Reading a nanobody interface on a HicB antitoxin

A leucine offers its greasy side chain from a strand of our target, the type II toxin-antitoxin system HicB family antitoxin from an unclassified Bosea. Nearby lie small strand residues and a helix bearing arginines. What should a 122-residue nanobody bring to such a surface?

Target sequence: MPRVIALIHQSAGVFGISFPDFPGCLCSADSLDETLRRGTRALTRHVAAMVADGLAIPAPRPLAALRTAPDFAEDIAEAVRIVAVDLPVPEPRPFAPAGAARIGLGWH

Starting nanobody: QWQLVESGGGLVQAGGSLRLSCTASGFTLSDYDVGWYRQTAGNEREWVAFILRGGFTFYADSVKGRFTISRDNAKNTVYLQMNSLKPEDTAVYYCAAGPDDSAAYPSLMDYWGQGTPVTVSS

The two are predicted to dock like this:
Amino acid sequence: MPRVIALIHQSAGVFGISFPDFPGCLCSADSLDETLRRGTRALTRHVAAMVADGLAIPAPRPLAALRTAPDFAEDIAEAVRIVAVDLPVPEPRPFAPAGAARIGLGWH
Amino acid sequence: QWQLVESGGGLVQAGGSLRLSCTASGFTLSDYDVGWYRQTAGNEREWVAFILRGGFTFYADSVKGRFTISRDNAKNTVYLQMNSLKPEDTAVYYCAAGPDDSAAYPSLMDYWGQGTPVTVSS
Repeated sequence: MPRVIALIHQSAGVFGISFPDFPGCLCSADSLDETLRRGTRALTRHVAAMVADGLAIPAPRPLAALRTAPDFAEDIAEAVRIVAVDLPVPEPRPFAPAGAARIGLGWH
Repeated sequence: QWQLVESGGGLVQAGGSLRLSCTASGFTLSDYDVGWYRQTAGNEREWVAFILRGGFTFYADSVKGRFTISRDNAKNTVYLQMNSLKPEDTAVYYCAAGPDDSAAYPSLMDYWGQGTPVTVSS
């Protein structure tokens, strides 16, 4: 499974989680463990929604690549936790027939 | 009855500034993570900025350094300060609020405003 880098930040007793390769996939909680659990669910829902809309899932960048990207250097430096989570890959198996037609890929 | 209402959009010259407001009624906006999104004709809504309950702010790369999201709990309002505006910022701007385990993907947000149009002219 590809691994997705998540950044966890803390302020005012609240934790926030973000995913540099999935902009806008964010959530918050009152503890680090709950933020990670909720963030993993948020990522799963975010990816499922992208697939349902027919969007390509970006290839996740490793932490080394993110550290050299100017857009994320400060976010990474300020994170209280950096974790790698498995990229949830929703299975497109509702395509029942072999050689599925060019018709909409949102069969479910 | 819950509602989110955006305001503050309009016509502005490139390099100018606008301040958008998103005011909630029927619920307490400070209990939610709040995002600003924008949409040009024929395209999907794209995320612009997000403010989490802990005050964390996150921005799309295209607006970092120019836009600032903030919250005024006394007025039940979230703001988007947009500076150094470019013609590429022309869009309808929407605010949305989600509970603490909502992904920021647009179809997963609980509450949406009706949108406020912003036009940036050259």

Every structure and binding effect here comes from computation rather than measurement. Numbering runs sequentially along each chain, following no antibody scheme, and CDR1 to CDR3 are the binder's variable loops. Each step swaps binder residues in the best design so far and is judged against it.

Problem: Would ordering phenylalanine 56 to leucine, phenylalanine 58 to leucine and tyrosine 105 to phenylalanine give us a better binder?

Solution: No, an equivalent one is predicted. Two CDR2 rings and a CDR3 hydroxyl go, but neither version has a reliable placement on the target. We keep the starting design.

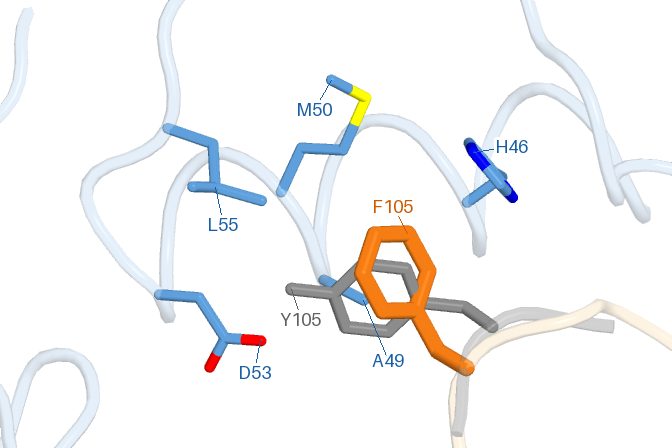
Tyrosine 105 to phenylalanine near target His46, Met50 and Asp53, with the old side chain gray, the new one orange and target residues blue. Only one of the repeated predictions is pictured each time, with dashes for its possible hydrogen bonds; the discussion ignores those that don't recur across predictions.

Problem: What do aspartate 33 to phenylalanine, arginine 53 to histidine and glycine 54 to phenylalanine do to affinity?

Solution: They leave predicted affinity about the same. CDR1 and CDR2 gain rings and lose charges, yet the binding geometry stays uncertain.

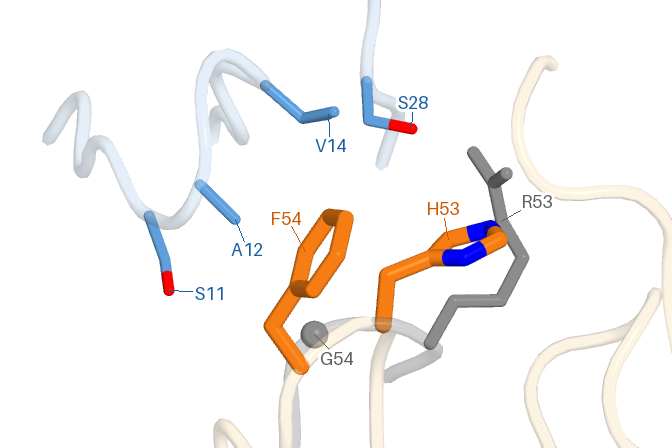
Glycine 54 to phenylalanine and arginine 53 to histidine near target Val14 and Ser28, with the old binder overlaid on the new pose.

Problem: Can phenylalanine 50 to tyrosine be regarded as beneficial?

Solution: No, it is predicted to be inconsequential. This CDR2 ring gains a hydroxyl, with no dependable contacts to interpret before or after.

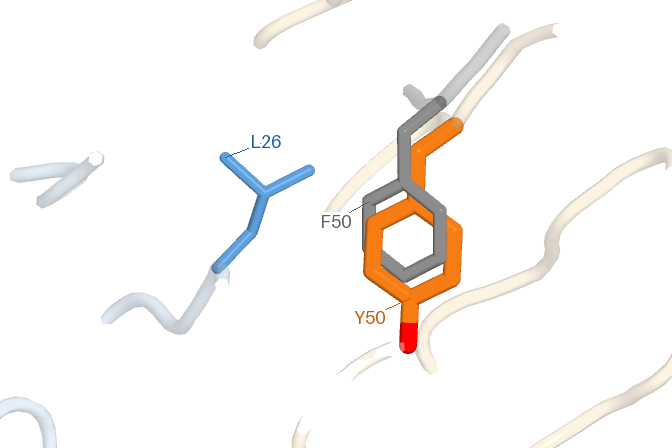
Phenylalanine 50 to tyrosine beside target Leu26.

Problem: Gain, loss or no change from glycine 54 to glutamate?

Solution: No real change in computed binding. The binder does settle into place, with Glu54 in CDR2 against target Val14 and Ser28, hydrogen bonding to Ser28 and forming a salt bridge with Arg38. Attractive contacts alone do not guarantee a gain.

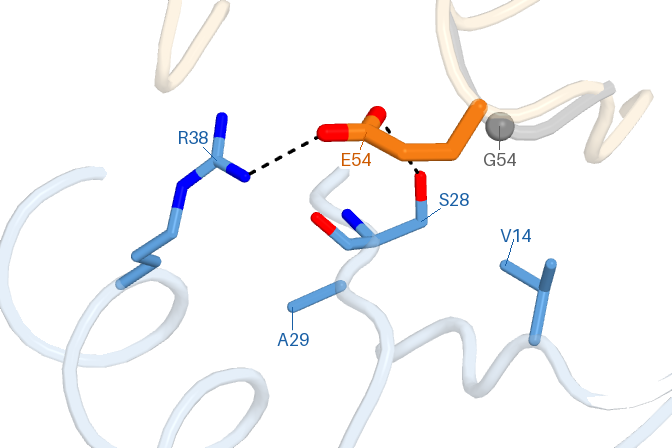
Glycine 54 to glutamate near target Val14, Ser28 and Arg38, with the old binder overlaid on the new pose.

Problem: Would arginine 53 to isoleucine, serine 102 to glycine and alanine 104 to proline make a better binder?

Solution: No, a worse one is predicted. Glycine and proline may disturb the shape of CDR3, but CDR2 also loses a charge, and there are no trustworthy contacts to explain the result.

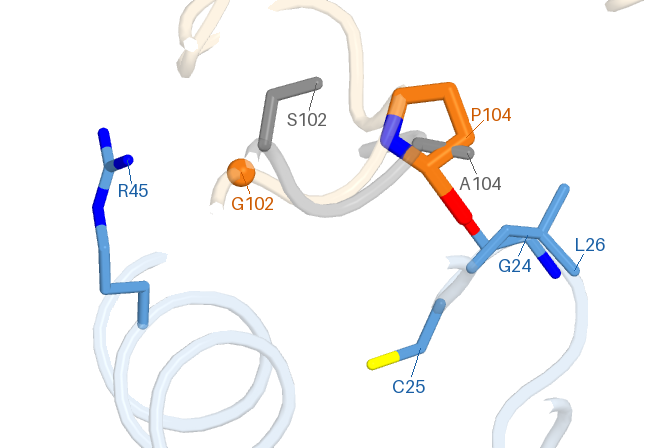
Alanine 104 to proline and serine 102 to glycine near target Gly24, Leu26 and Arg45.

Problem: What does alanine 104 to tyrosine do to affinity?

Solution: It leaves modelled affinity essentially unchanged. The previously unsettled binder now rests this CDR3 ring on target Leu26, a reasonable hydrophobic match that brings no clear advantage.

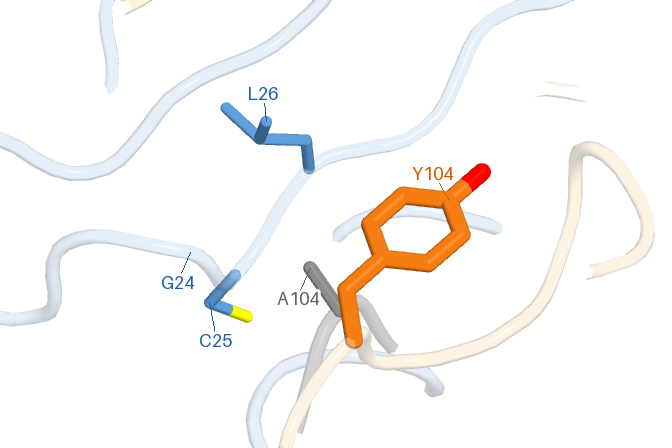
Alanine 104 to tyrosine beside target Gly24, Cys25 and Leu26.

Problem: Can we call leucine 52 to valine, serine 102 to asparagine and alanine 103 to lysine beneficial?

Solution: No, they are computed to make little difference. A smaller hydrophobe in CDR2 and larger polar groups in CDR3 leave the placement unresolved.

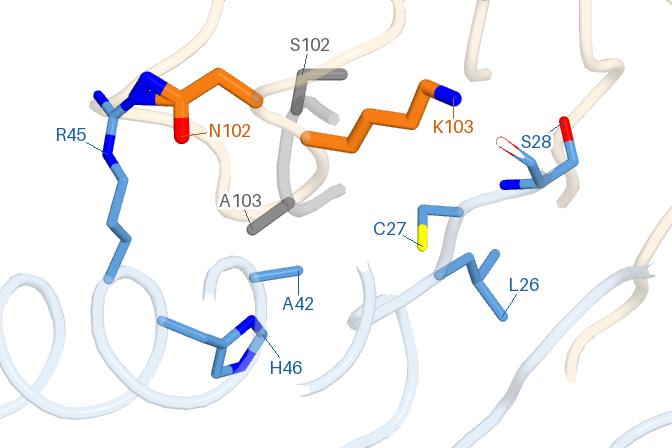
Alanine 103 to lysine and serine 102 to asparagine near target Leu26, Arg45 and His46.

Problem: Gain, loss or no change from leucine 52 to tryptophan, serine 102 to arginine and alanine 103 to methionine?

Solution: No appreciable change is predicted. All three side chains grow, but the extra bulk yields no convincing arrangement on the target.

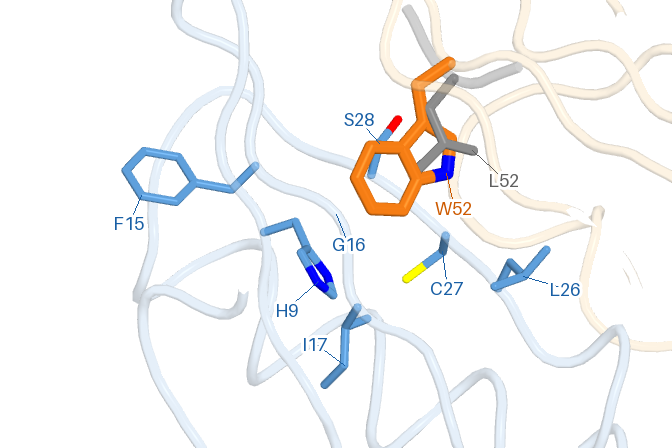
Leucine 52 to tryptophan near target Gly16, Leu26, Cys27 and Ser28.

Problem: Would ordering arginine 53 to histidine alone give us a better binder?

Solution: No, we expect an equivalent one. The geometry remains doubtful, and the CDR2 arginine seems to offer no advantage over histidine here.

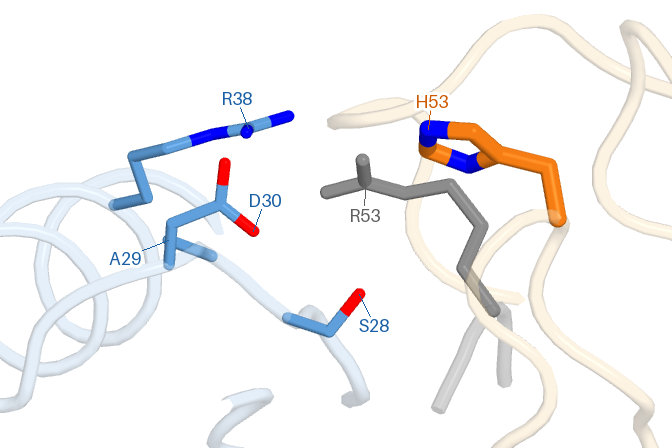
Arginine 53 to histidine near target Ser28, Asp30 and Arg38.

Problem: What happens to affinity with arginine 53 to proline, alanine 103 to leucine and alanine 104 to proline?

Solution: Predicted affinity falls, with no reliable contacts to say why. Both losses so far put proline at 104, suggesting an unwelcome backbone constraint, although that swap is never isolated.

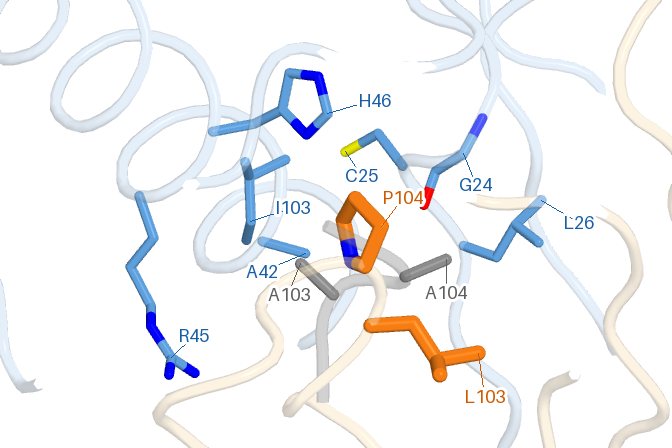
Alanine 103 to leucine and alanine 104 to proline near target Gly24, Cys25 and His46.

Problem: Do glycine 54 to asparagine, phenylalanine 58 to tyrosine and leucine 108 to tyrosine benefit engagement of the target?

Solution: No, their modelled effect is negligible, though a defined interface appears. Binder Asn54 meets target Val14 and hydrogen bonds to Ser28. Binder Tyr58 covers target Gly16, Ser18 and Leu26 and bonds to the Ile17 backbone, while Tyr108 in CDR3 lies against target Arg45 and Ala49 and bonds to the Arg45 backbone. These contacts do not explain the lack of gain.

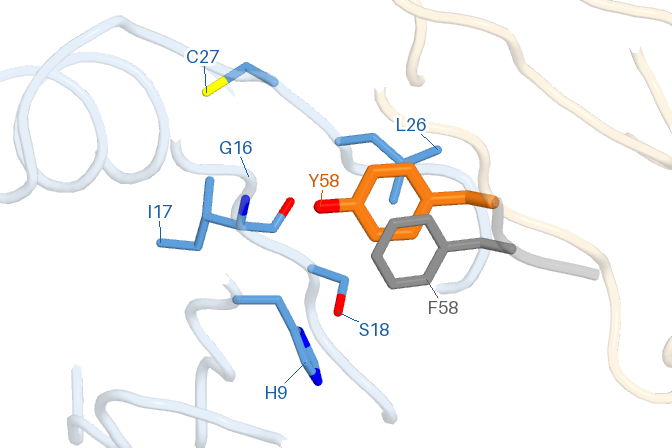
Phenylalanine 58 to tyrosine near target Gly16, Ile17, Ser18 and Leu26.

Problem: Gain, loss or no change from phenylalanine 50 to tyrosine, leucine 52 to isoleucine and phenylalanine 56 to methionine?

Solution: Essentially no change in predicted binding. Reshuffling these CDR2 hydrophobes leaves the docking uncertain, and the start remains the best design so far.

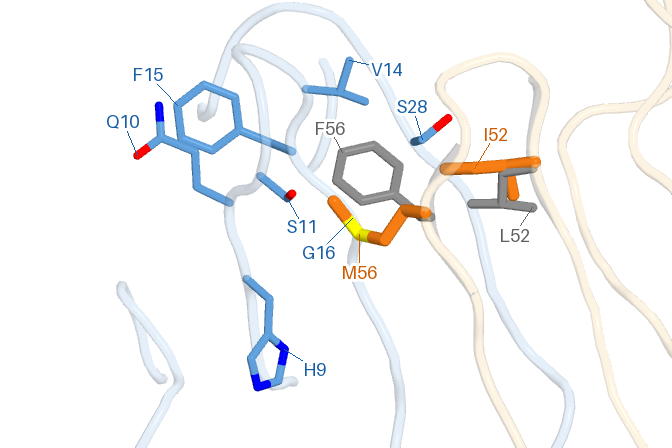
Phenylalanine 56 to methionine and leucine 52 to isoleucine near target His9, Val14 and Ser28, with the old binder overlaid on the new pose.

Problem: Would leucine 52 to phenylalanine give us a better binder than we have now?

Solution: Yes, a far better one is predicted. The binder goes from an uncertain placement to a defined one, with Phe52 in CDR2 against target Leu26, Cys27 and Ser28. A flat ring of this size plausibly fits the strand well. Valine, isoleucine and the larger tryptophan bring no such gain, though each comes with other swaps. We carry Phe52 forward.

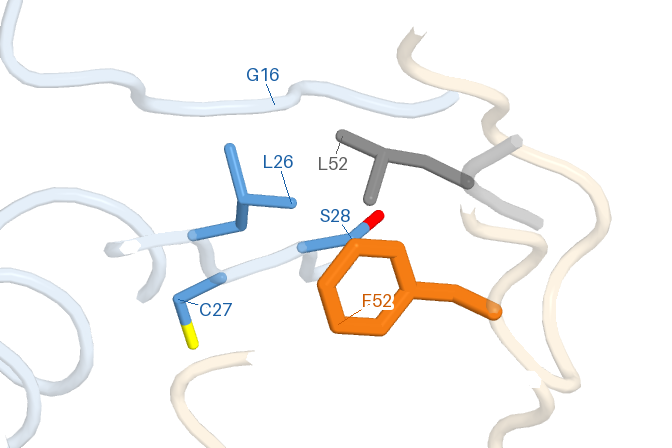
Leucine 52 to phenylalanine beside target Leu26, Cys27 and Ser28.

Problem: What do phenylalanine 58 to valine, aspartate 101 to glutamate and serine 107 to histidine do to affinity?

Solution: They lower predicted affinity sharply. Binder Phe58 covers target Gly16, Ile17, Ser18 and Leu26, whereas valine only grazes the last two. In CDR3, position 101 trades salt bridges with target Arg38 and Arg41 for Arg41 and Arg45, and 107 loses its faint contact with target Ala49 and Asp53. The binder shifts, gaining some contacts elsewhere but pulling its Phe56 off target Gln10, Phe15 and Gly16. The lost ring is a plausible cause, though not an isolated one.

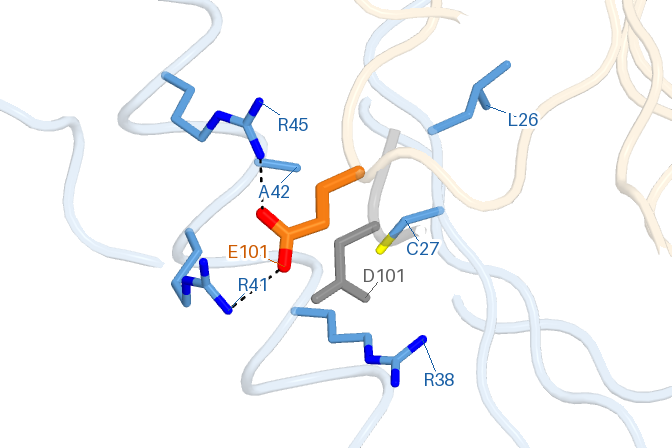
Aspartate 101 to glutamate near target Arg38, Arg41 and Arg45.

Problem: Can phenylalanine 56 to serine be regarded as beneficial?

Solution: No, it is predicted to be highly detrimental. The CDR2 ring spans target His9, Gln10, Ser11, Val14, Phe15 and Gly16, while serine just reaches Ser11. Binder Phe58 also leaves target Ile17, and binder Glu44 approaches the like-charged target Asp53. New contact between binder Ala103 and target Ala42 apparently cannot replace so much buried surface.

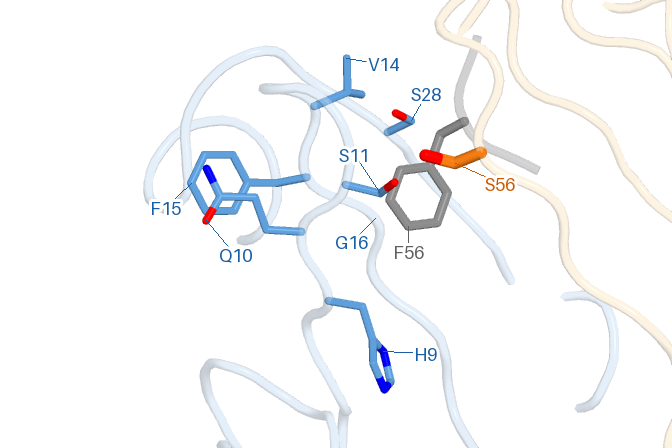
Phenylalanine 56 to serine near target His9, Ser11, Val14 and Phe15.

Problem: Gain, loss or no change from aspartate 101 to glutamate alone?

Solution: No meaningful change is computed. The longer acid loses the salt bridge to target Arg38 but still lies against it, keeping the Arg41 bridge and the backbone hydrogen bond to Arg45. The earlier loss involving this swap therefore probably depends on position 58 or 107. We retain aspartate.

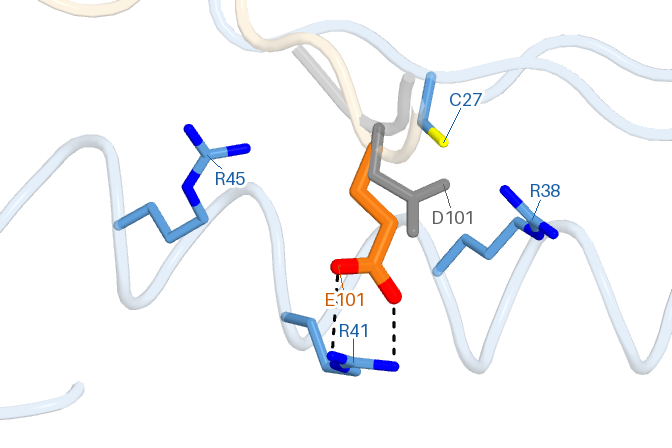
Aspartate 101 to glutamate beside target Cys27, Arg38, Arg41 and Arg45.

Problem: Would ordering phenylalanine 56 to threonine, alanine 103 to glutamine and tyrosine 105 to phenylalanine give us a better binder?

Solution: No, a far worse one is predicted. Beforehand, binder Phe56 covers the target strands, Ala103 meets target His46, and Tyr105 lies along the helix, hydrogen bonding to target Asp53. Afterward, no dependable placement remains. The serine result suggests that losing Phe56 could suffice, though the other swaps may contribute.

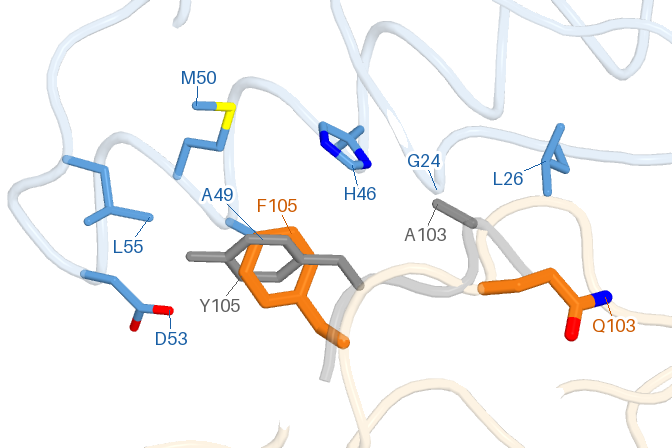
Tyrosine 105 to phenylalanine and alanine 103 to glutamine near target His46, Met50 and Asp53.

Problem: What does glycine 54 to threonine do to affinity?

Solution: It raises predicted affinity. Glycine merely brushes target Val14, whereas threonine nestles against Val14, Ser28 and Ala29 and hydrogen bonds to Ser28, probably filling spare room. Glutamate and asparagine also bond to Ser28 without a gain, but in binders lacking Phe52, so either shape or background may matter. We keep Thr54.

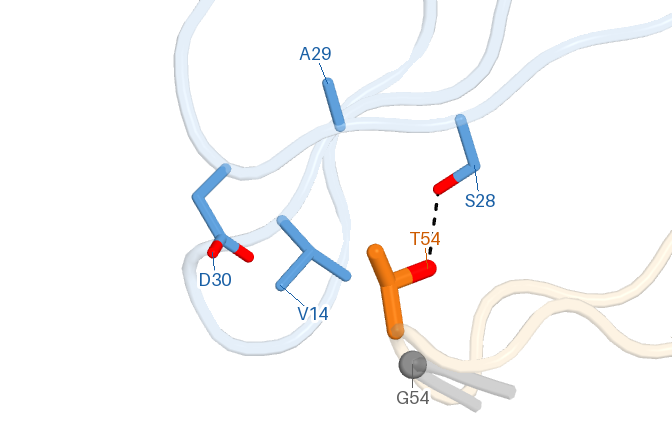
Glycine 54 to threonine beside target Val14, Ser28 and Ala29.

Problem: Can phenylalanine 50 to isoleucine, serine 102 to arginine and alanine 103 to serine be counted as beneficial?

Solution: Yes, together they improve modelled binding. Binder position 50 skims target Leu26 before and after, and 102 exchanges light contact with target Leu26 and Arg45 for equally light contact with Cys27, Ala42 and Arg45. Binder Ala103, only loosely engaged in the best design so far, becomes a serine that presses on target Cys25 and His46 and hydrogen bonds to the histidine. That hydroxyl is a tempting explanation, but no variant isolates it. We keep all three.

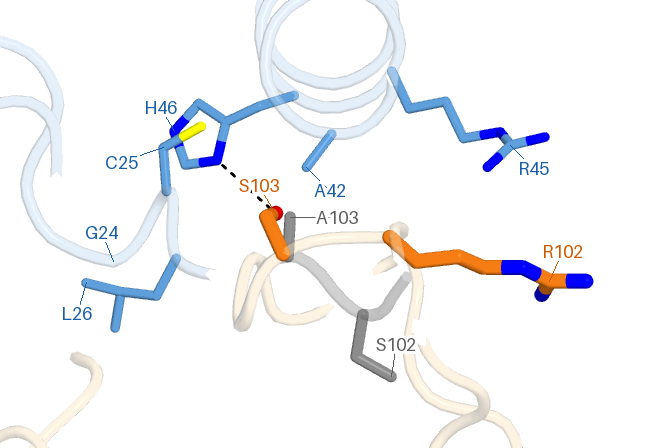
Alanine 103 to serine and serine 102 to arginine near target Cys25, Arg45 and His46.

The best design overall carries Ile50, Phe52, Thr54, Arg102 and Ser103. It is predicted to bind far better than the start, through a confidently modelled interface.

Final sequence: QWQLVESGGGLVQAGGSLRLSCTASGFTLSDYDVGWYRQTAGNEREWVAIIFRTGFTFYADSVKGRFTISRDNAKNTVYLQMNSLKPEDTAVYYCAAGPDDRSAYPSLMDYWGQGTPVTVSS

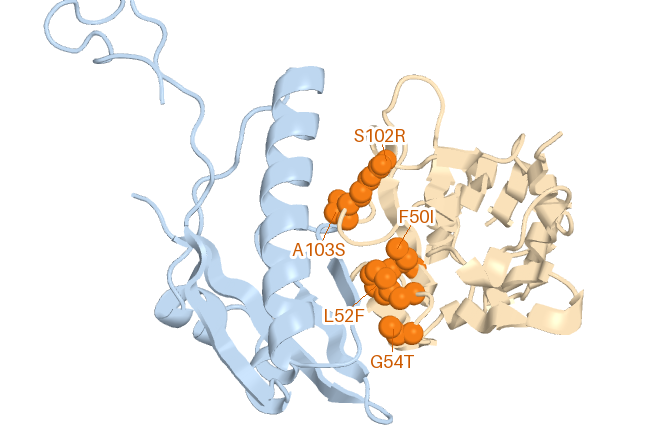
The whole final complex, with the target pale blue, the binder pale orange and side chains that differ from the start as orange spheres.

So what does this target want? On its strands, around Val14 and Leu26, the predictions favor flat hydrophobic rings at binder positions 52, 56 and 58, with single swaps supporting the first two. Beside them they favor threonine at 54, bonded to target Ser28. Framework Trp47 adds cover over target Gly24 and Leu26.

On the helix, the favored design sets binder Asp100 and Asp101 against the target's arginines, with glutamate tolerated at 101. Binder Ser103 offers a small hydroxyl to target His46, Tyr105 a ring to target Met50 and a hydroxyl to Asp53, and Leu108 a hydrophobe to target Arg45 and Ala49. These roles rest mainly on modelled contacts.

The predictions argue against a small polar residue at 56 and, less directly, against shrinking 58 or putting proline at 104. They also counsel caution with neutral results from a poorly placed binder: replacing Phe56 looks harmless in the starting design, yet is very costly once Phe52 is present.